Client: A glycine within a helix, offering no side chain, marks this site on a HEAT repeat domain-containing protein from Chloroflexota.

The target is: MRDPLEIWLQRLRDPDSATRRQAIRQIELIGDTRALGALASLFALDPDLEIRKLAQSVGKAIYQAAERRRANERLAAPPSDPRLKRS

The starting nanobody is: QVQLQESGGGLVQAGGSLRLSCAASGRTSSIAVMGWFRQAPGKEREFVAAILWAFGITYDADSVKGRFAISRDNAKNTVYLQMNSLKPEDTAVYYCAAGGRNPSASSAEDYDYWGQGTQVTVSS

This is the structural model for those sequences.
């Protein structure tokens, strides 16, 4: 079975902006940080201002969700330094 | 067309610090990622650090993690590489790079524009 993310990443190159918008929304639902480079490229290069804004907001949302998961993993791990305190 | 100008290289003793700068000019609105690579004599070019422009997200190579930090000044279209706890192994020519298409942060082939390089030499 093909990776669903790969399908939507390909559709980010579609000449139709409605198709690109749909792809960005599906990428947001998947939430995979592998998409961040492509979203940064859309923000820099897409001719449609609304697509650029959407790519930026979706990229930030994906990144922030990944940072929350990483922070939760740090809180669950035993401290490596016995002097460490809660953040 | 984008031009990149590096500065800040030089000679430093092990344990010391340097800050590299890279100013971008030209059509800078097309930049999606900026990064640093390095090349020591007889070695292949190696990824050091990168920043995704739209998000401010940074990536570091494992060999420099905790010691080097990439940052940016949006108003000046400039990236910095703060290099701390320098080791002789960090001796290399450091290149600034910028790219706009579907960039892999760590793959040199995804960067379209390159600076001339600045030498960093770390003596023991």
């Amino acid at each position: 079975m093909r990776d669903p993310l790969e399908i939507w990443l390909q559709r980010l190159r579609d000449p139709d902006s409605a198709t690109r918008r749909q792809a960005i929304r599906q990428i947001e639902l998947i939430g995979d940080t592998r998409a961040l480079g492509a979203l940064a490229s859309l923000f820099a290069l897409d001719p449609d201002l609304e697509i650029r804004k959407l790519a930026q907001s979706v990229g930030k949302a994906i990144y922030q969700a990944a940072e929350r998961r990483r922070a939760n993993e740090r809180l669950a791990a035993p401290p490596s330094d016995p002097r460490l305190k809660r953040s | 067309q984008v031009q990149l100008q590096e500065s800040g290289g030089g000679l430093v003793q092990a344990g010391g610090s340097l800050r590299l700068s890279c100013a971008a000019s030209g059509r800078t609105s097309s930049i999606a990622v900026m990064g640093w690579f390095r090349q020591a004599p007889g070695k292949e070019r190696e990824f050091v650090a990168a920043i995704l422009w739209a998000f401010g997200i940074t990536y570091d190579a494992d060999s420099v993690k905790g010691r080097f930090a990439i940052s940016r000044d949006n108003a000046k279209n400039t990236v910095y590489l703060q290099m701390n706890s320098l080791k002789p192994e960090d001796t290399a020519v450091y290149y600034c790079a910028a790219g706009g298409r579907n960039p892999s942060a760590s793959s040199a082939e995804d960067y379209d524009y390159w600076g001339q390089g600045t030498q960093v030499t770390v003596s023991s």

Consultant: All structures and effects on binding here are computed, not measured. Numbering runs sequentially along each chain, without an antibody scheme. Initially, the binder's CDR2 covers target Leu36, Ala40 and their neighbours, while CDR3 meets target Gly37 and Ser41.

Client: Is Pro103 to Phe with Ser104 to Arg harmful or helpful?

Consultant: Harmful, by prediction. In CDR3, Pro103 rests against target Gly37, while Ser104 has no stable contact. The variant cannot be placed reliably; phenylalanine may crowd the helix, but either mutation could be responsible.

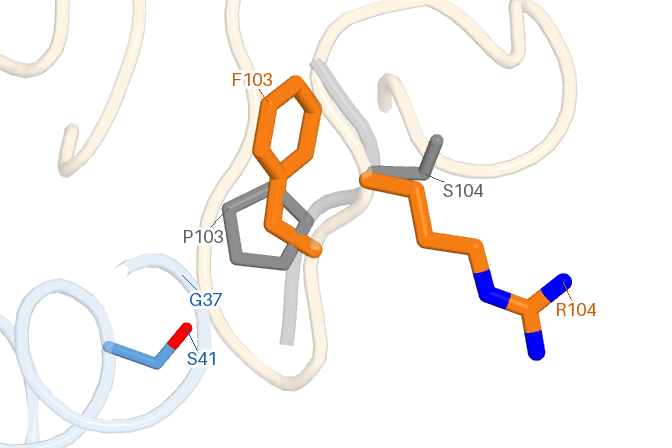
Pro103 to Phe and Ser104 to Arg are overlaid on the earlier pose, with old side chains gray, new ones orange, and target Gly37 and Ser41 blue. Dashes in these pictures mark polar contacts in a single prediction; some don't hold up in repeat predictions, and the text doesn't count them.

Client: Is the Phe55 to Trp variant worse at binding than the start?

Consultant: No, it is predicted to be better, and becomes the best design so far. This CDR2 residue keeps its contacts with target Leu36, Leu39, Ala40, Gln56 and Gly59. The larger ring also reaches target Lys60 and hydrogen-bonds to the backbone of Gln56. Phenylalanine lacks that ring NH, which probably helps explain the gain.

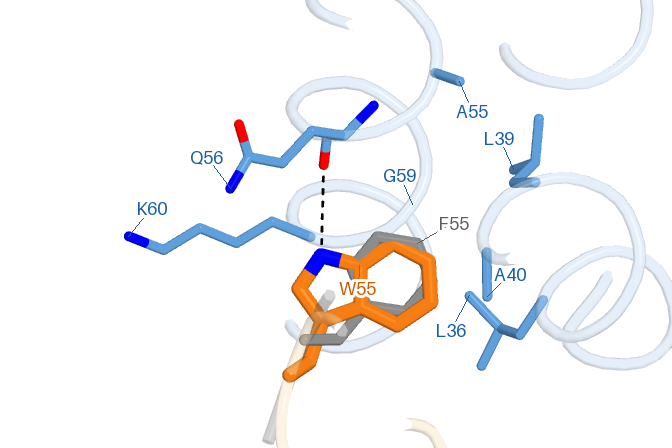
Phe55 to Trp is shown among target Leu36, Leu39, Gln56 and Lys60.

Client: Imagine adding Ser29 to Arg and Gly100 to Ser. How does affinity compare?

Consultant: Predicted affinity is higher, and both are kept. Position 29 in CDR1 only grazes target Ala44, before and after. Ser100 in CDR3 retains glycine's backbone hydrogen bond to target Ser41 and adds packing against Leu45. That could explain the gain, though neither mutation is tested alone.

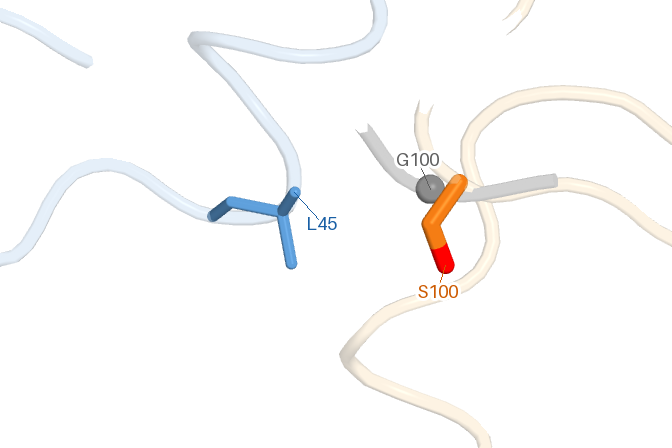
Gly100 to Ser appears beside target Leu45.

Client: True or false: Ser30 to Tyr with Ser104 to Arg loosens binding.

Consultant: True, and the predicted loss is large. Binder Ser30 brushes target Ala44 and Leu45, and Ser104 has no steady partner. The variant has no dependable pose, so contacts cannot explain it.

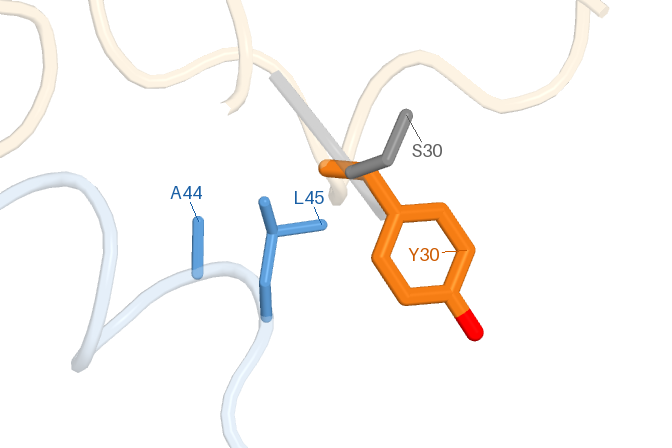
Ser30 to Tyr appears near target Ala44 and Leu45.

Client: Frankly, is Ala54 to Asn with Asn102 to Thr bad news?

Consultant: Yes, modelled binding suffers badly. Binder Ala54 sits against target Phe43, its backbone hydrogen-bonded to Gln56, while binder Asn102 skims target Gly37, Ala38 and Ser41. No reliable pose emerges. A larger, polar residue may fit poorly beside Phe43, but the two effects are entangled.

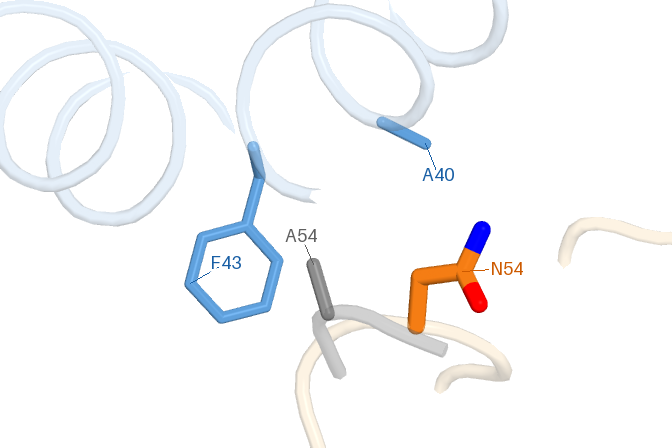
Ala54 to Asn is drawn with target Ala40 and Phe43.

Client: Choose a label for Ser30 to Tyr with Asn102 to Thr: beneficial, detrimental or neutral.

Consultant: Strongly detrimental, as computed. Tyr30 gains packing against target Leu45, while Thr102 keeps only faint contact with target Gly37 and Ser41. Such small shifts do not explain the loss.

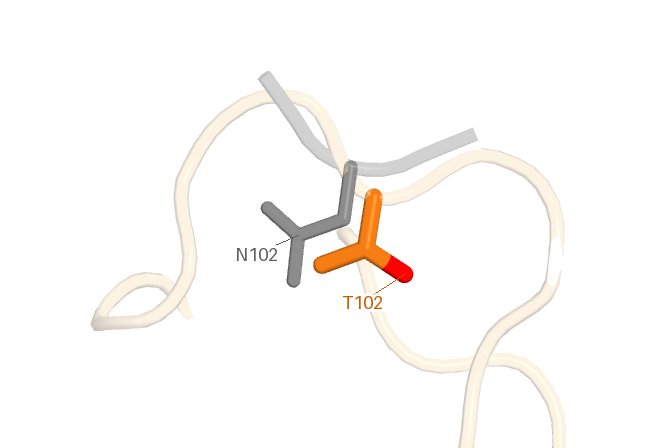
Asn102 to Thr is shown with no target residue close enough to draw.

Client: Does Asn102 to Thr with Ser104 to Arg help or harm the complex?

Consultant: It is predicted to harm it greatly. Thr102 trades light contacts for a backbone hydrogen bond to target Ser41, and position 104 still lacks a steady partner. The cause is unclear.

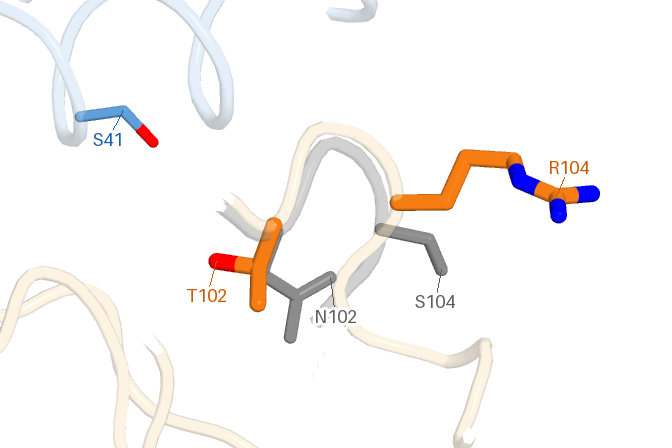
Asn102 to Thr and Ser104 to Arg appear with target Ser41.

Client: Is Arg29 to Phe with Pro103 to Phe worse than the best design so far?

Consultant: Yes, far worse in the prediction, with no trustworthy pose. Arg29 lightly meets target Ala44, and Pro103 now only skims target Gly37 and Ala38. Bulk at 103 is again a possible cause.

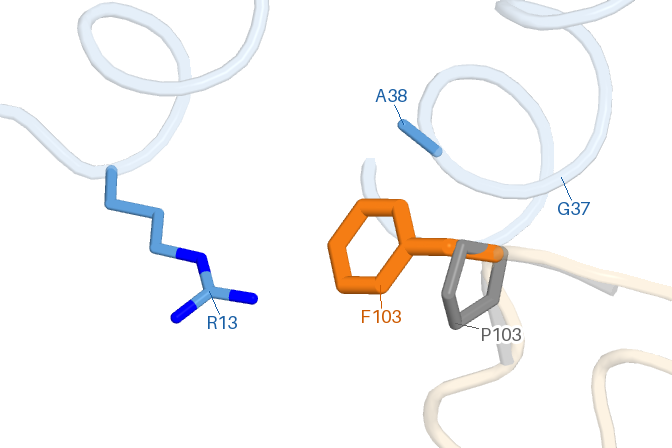
Pro103 to Phe is drawn with target Arg13, Gly37 and Ala38.

Client: Suppose only Trp55 to Thr and Ser100 to Gln are made. What happens to affinity?

Consultant: It is expected to be much lower, and the pose is uncertain. Threonine probably cannot cover tryptophan's broad patch, and glutamine may be too long where serine meets target Leu45.

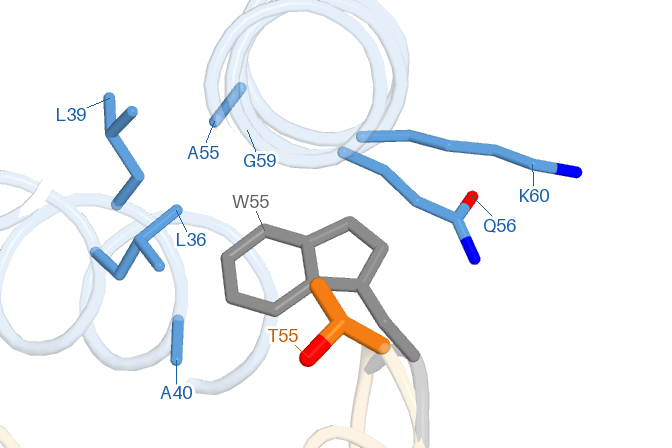
Trp55 to Thr is overlaid on the earlier pose among target Leu36, Gln56 and Lys60.

Client: True or false: Tyr59 to Met with Pro103 to His binds less tightly.

Consultant: True, far less tightly by prediction. Binder Tyr59 only grazes target Leu36, as Pro103 does Gly37 and Ala38. Without a credible new pose, neither mutation can be singled out.

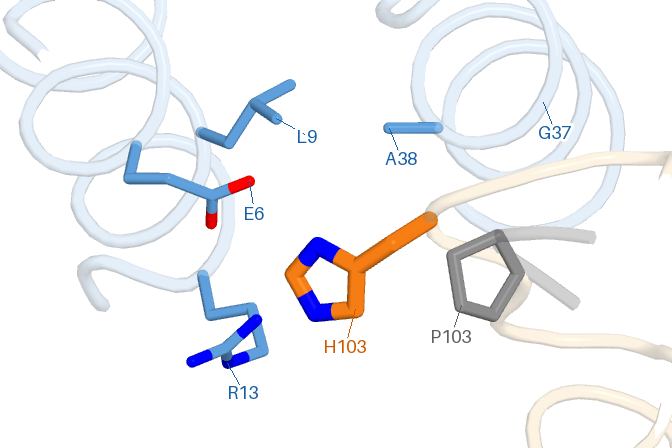
Pro103 to His appears with target Glu6, Arg13, Gly37 and Ala38.

Client: Does Ala32 to Ser with Trp55 to Phe spell trouble?

Consultant: Yes, computed binding suffers. Ser32 lies against target Ala40 as alanine does, but Phe55 gives up target Lys60 and the hydrogen bond to Gln56. This fits the earlier preference for tryptophan, although serine may contribute.

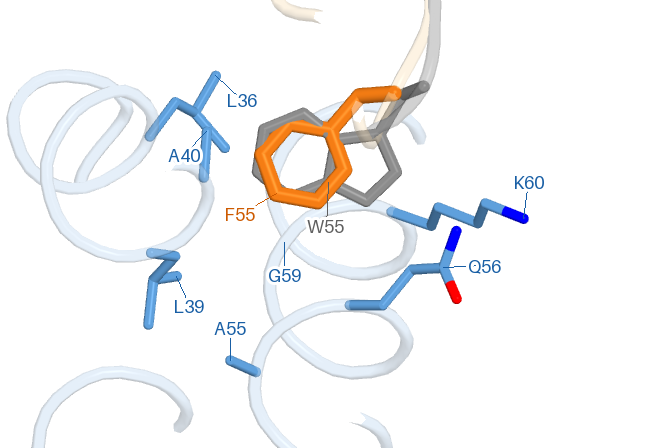
Trp55 to Phe is shown among target Leu36, Ala40, Gln56 and Lys60.

Client: Which label fits Asn102 to Thr alone: beneficial, detrimental or neutral?

Consultant: Detrimental, with a large predicted loss. Asparagine's light contacts with target Gly37, Ala38 and Ser41 give way to an unresolved pose. Threonine branches close to the backbone and may sit awkwardly before the binder's rigid Pro103.

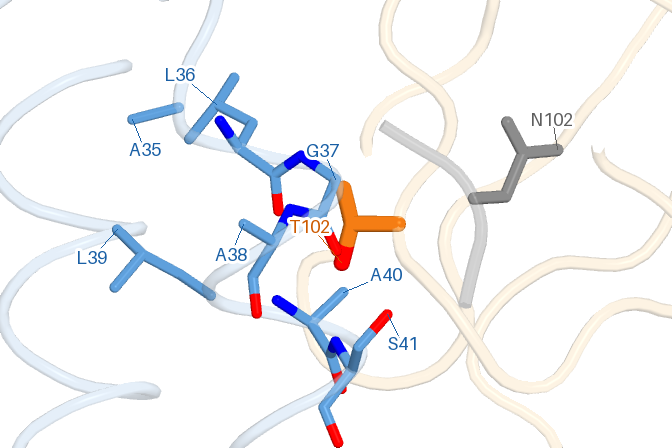
Asn102 to Thr is overlaid on the earlier pose beside target Gly37, Ala38 and Ser41.

Client: Is Pro103 to Arg helpful or harmful?

Consultant: Very harmful, as modelled. Where proline skims target Gly37 and Ala38, arginine forms a salt bridge with target Glu6 but also approaches Arg13. Repulsion or bulk may outweigh the favorable pairing.

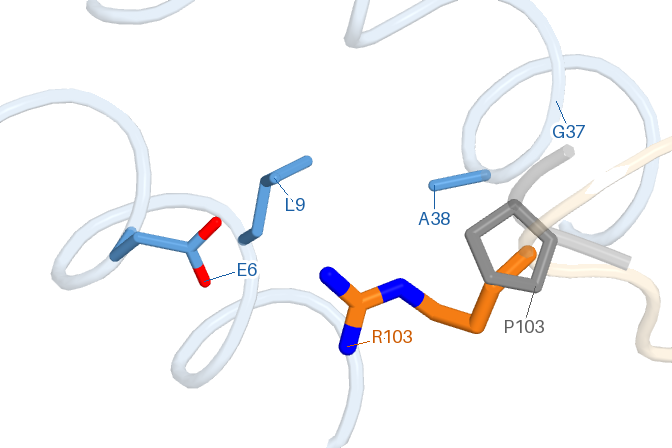
Pro103 to Arg is drawn with target Glu6, Leu9, Gly37 and Ala38.

Client: Is Ser30 to Tyr alone worse for binding?

Consultant: No, it is predicted to be about equivalent, and is not kept. Firmer contact with target Leu45 replaces serine's glancing ones without evident benefit. Its earlier pairings therefore probably suffer from the partner mutation or the combination.

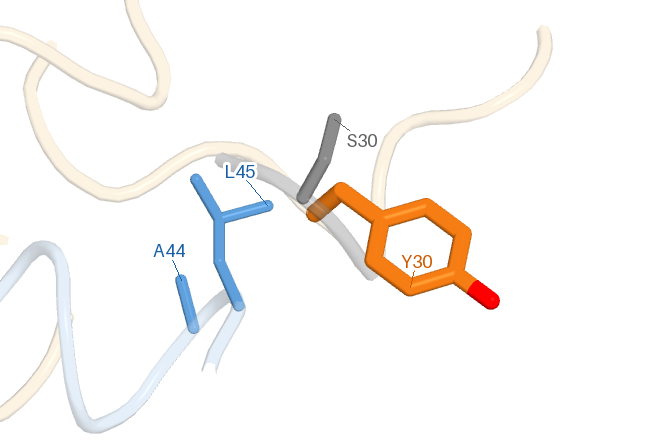
Ser30 to Tyr is shown beside target Ala44 and Leu45.

Client: Picture Asn102 to Thr together with Pro103 to Ser. How does affinity compare?

Consultant: Predicted affinity is higher, making this the best design so far. Thr102 settles against target Gly37, makes a backbone-to-backbone hydrogen bond with Ala38, and bonds through its backbone to Ser41. Binder Ser100 loses its own bond to Ser41, while Ser103 brushes target Arg34, Gly37 and Ala38. Since Thr102 alone does badly, replacing proline plausibly frees the loop to lie against the helix. Ser103 is not tested alone.

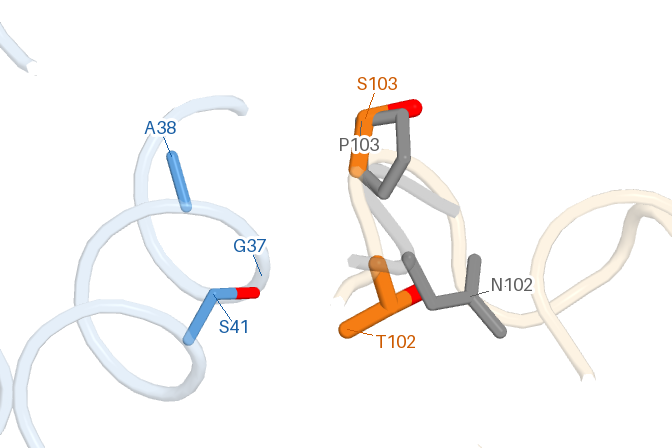
Asn102 to Thr and Pro103 to Ser appear with target Gly37, Ala38 and Ser41.

Client: True or false: Ser30 to Tyr weakens binding in this new background.

Consultant: False; computed binding is roughly equal, so serine stays. Tyrosine again leans on target Leu45, suggesting that extra contact here matters little.

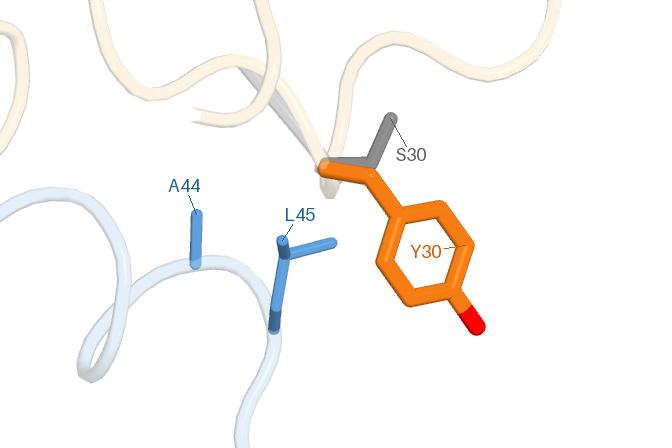
Ser30 to Tyr is drawn next to target Ala44 and Leu45.

Client: Plainly, is Arg101 to Tyr with Ser103 to Ala bad news?

Consultant: Yes, predicted binding falls sharply, leaving no convincing pose. Binder Arg101 lies against target Ser41 and Leu45, despite the like charge of nearby Arg13. That packing may matter, or Ser103's hydroxyl may help the loop.

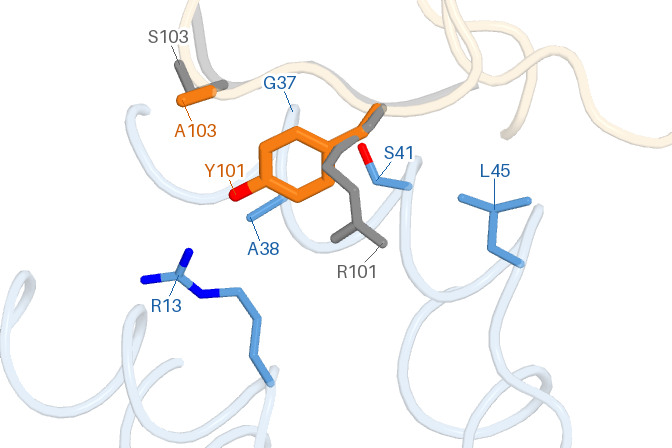
Arg101 to Tyr and Ser103 to Ala appear with target Arg13, Gly37, Ser41 and Leu45.

Client: Is Arg29 to Leu with Leu52 to Glu beneficial, detrimental or neutral?

Consultant: Severely detrimental by prediction, with no reliable placement. Arg29 only grazes target Ala44, whereas binder Leu52 presses against target Leu36. A charge at that hydrophobic contact is a plausible cost, though not isolated.

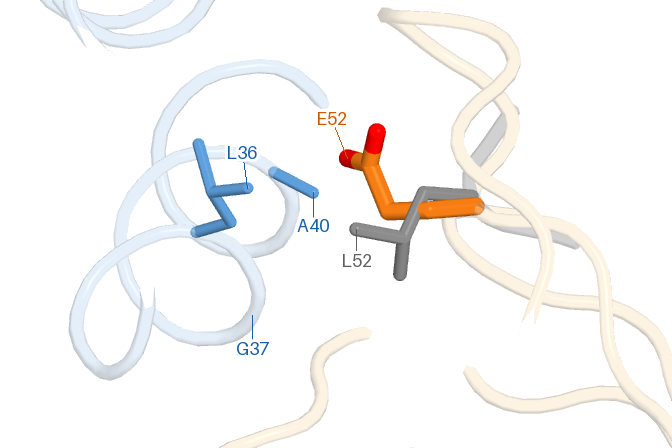
Leu52 to Glu is overlaid on the earlier pose near target Leu36, Gly37 and Ala40.

Client: Does Arg29 to Gly with Leu52 to Val help or harm?

Consultant: The predicted harm is large, and the pose is again unresolved. Valine is hydrophobic but may be too short to reach target Leu36. Losing Arg29 could also matter, despite its slight contact with target Ala44.

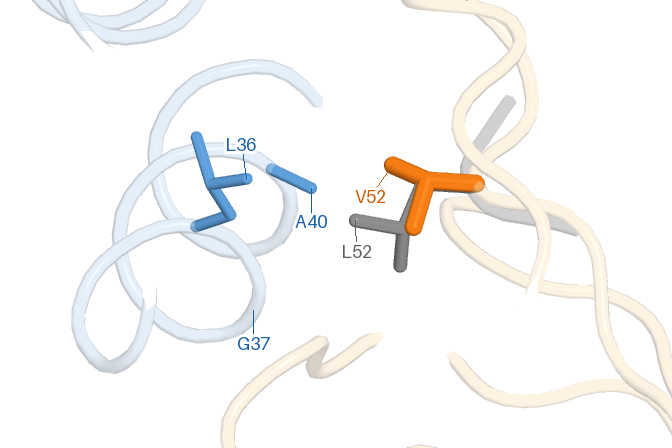
Leu52 to Val is overlaid on the earlier pose near target Leu36, Gly37 and Ala40.

Client: Which design is best overall?

Consultant: The one combining Ser29 to Arg, Phe55 to Trp, Gly100 to Ser, Asn102 to Thr and Pro103 to Ser. It is predicted to bind far better than the start, with a confidently modelled interface.

Its sequence is: QVQLQESGGGLVQAGGSLRLSCAASGRTRSIAVMGWFRQAPGKEREFVAAILWAWGITYDADSVKGRFAISRDNAKNTVYLQMNSLKPEDTAVYYCAAGSRTSSASSAEDYDYWGQGTQVTVSS

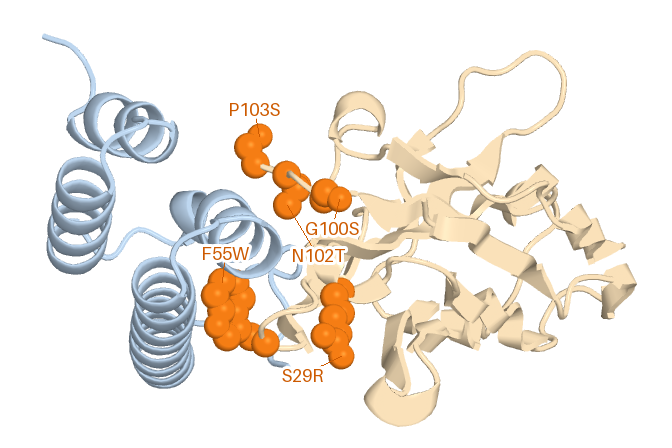
The final complex shows the target pale blue, the binder pale orange, and side chains changed from the start as orange spheres.

Client: What does this target want from a binder?

Consultant: The predictions favor tryptophan at binder position 55, covering the patch around target Leu36 and Gly59 while bonding to the backbone of Gln56. Nonpolar binder residues complete that surface: Ala32 on target Ala40, Leu52 on Leu36, Ala54 on Ala40 and Phe43, and Ile57 on Tyr63. In CDR3, they favor Ser100 and Arg101 against target Leu45, and Thr102 paired with small Ser103, bringing the loop close to target Gly37, Ala38 and Ser41.

They disfavor shrinking Trp55, large residues at 103, and Thr102 beside Pro103. Replacing Arg29, Leu52, Ala54 or Arg101, or introducing Arg104, looks risky, though that evidence comes only from paired mutations. Tyrosine at 30 adds contact without a predicted gain.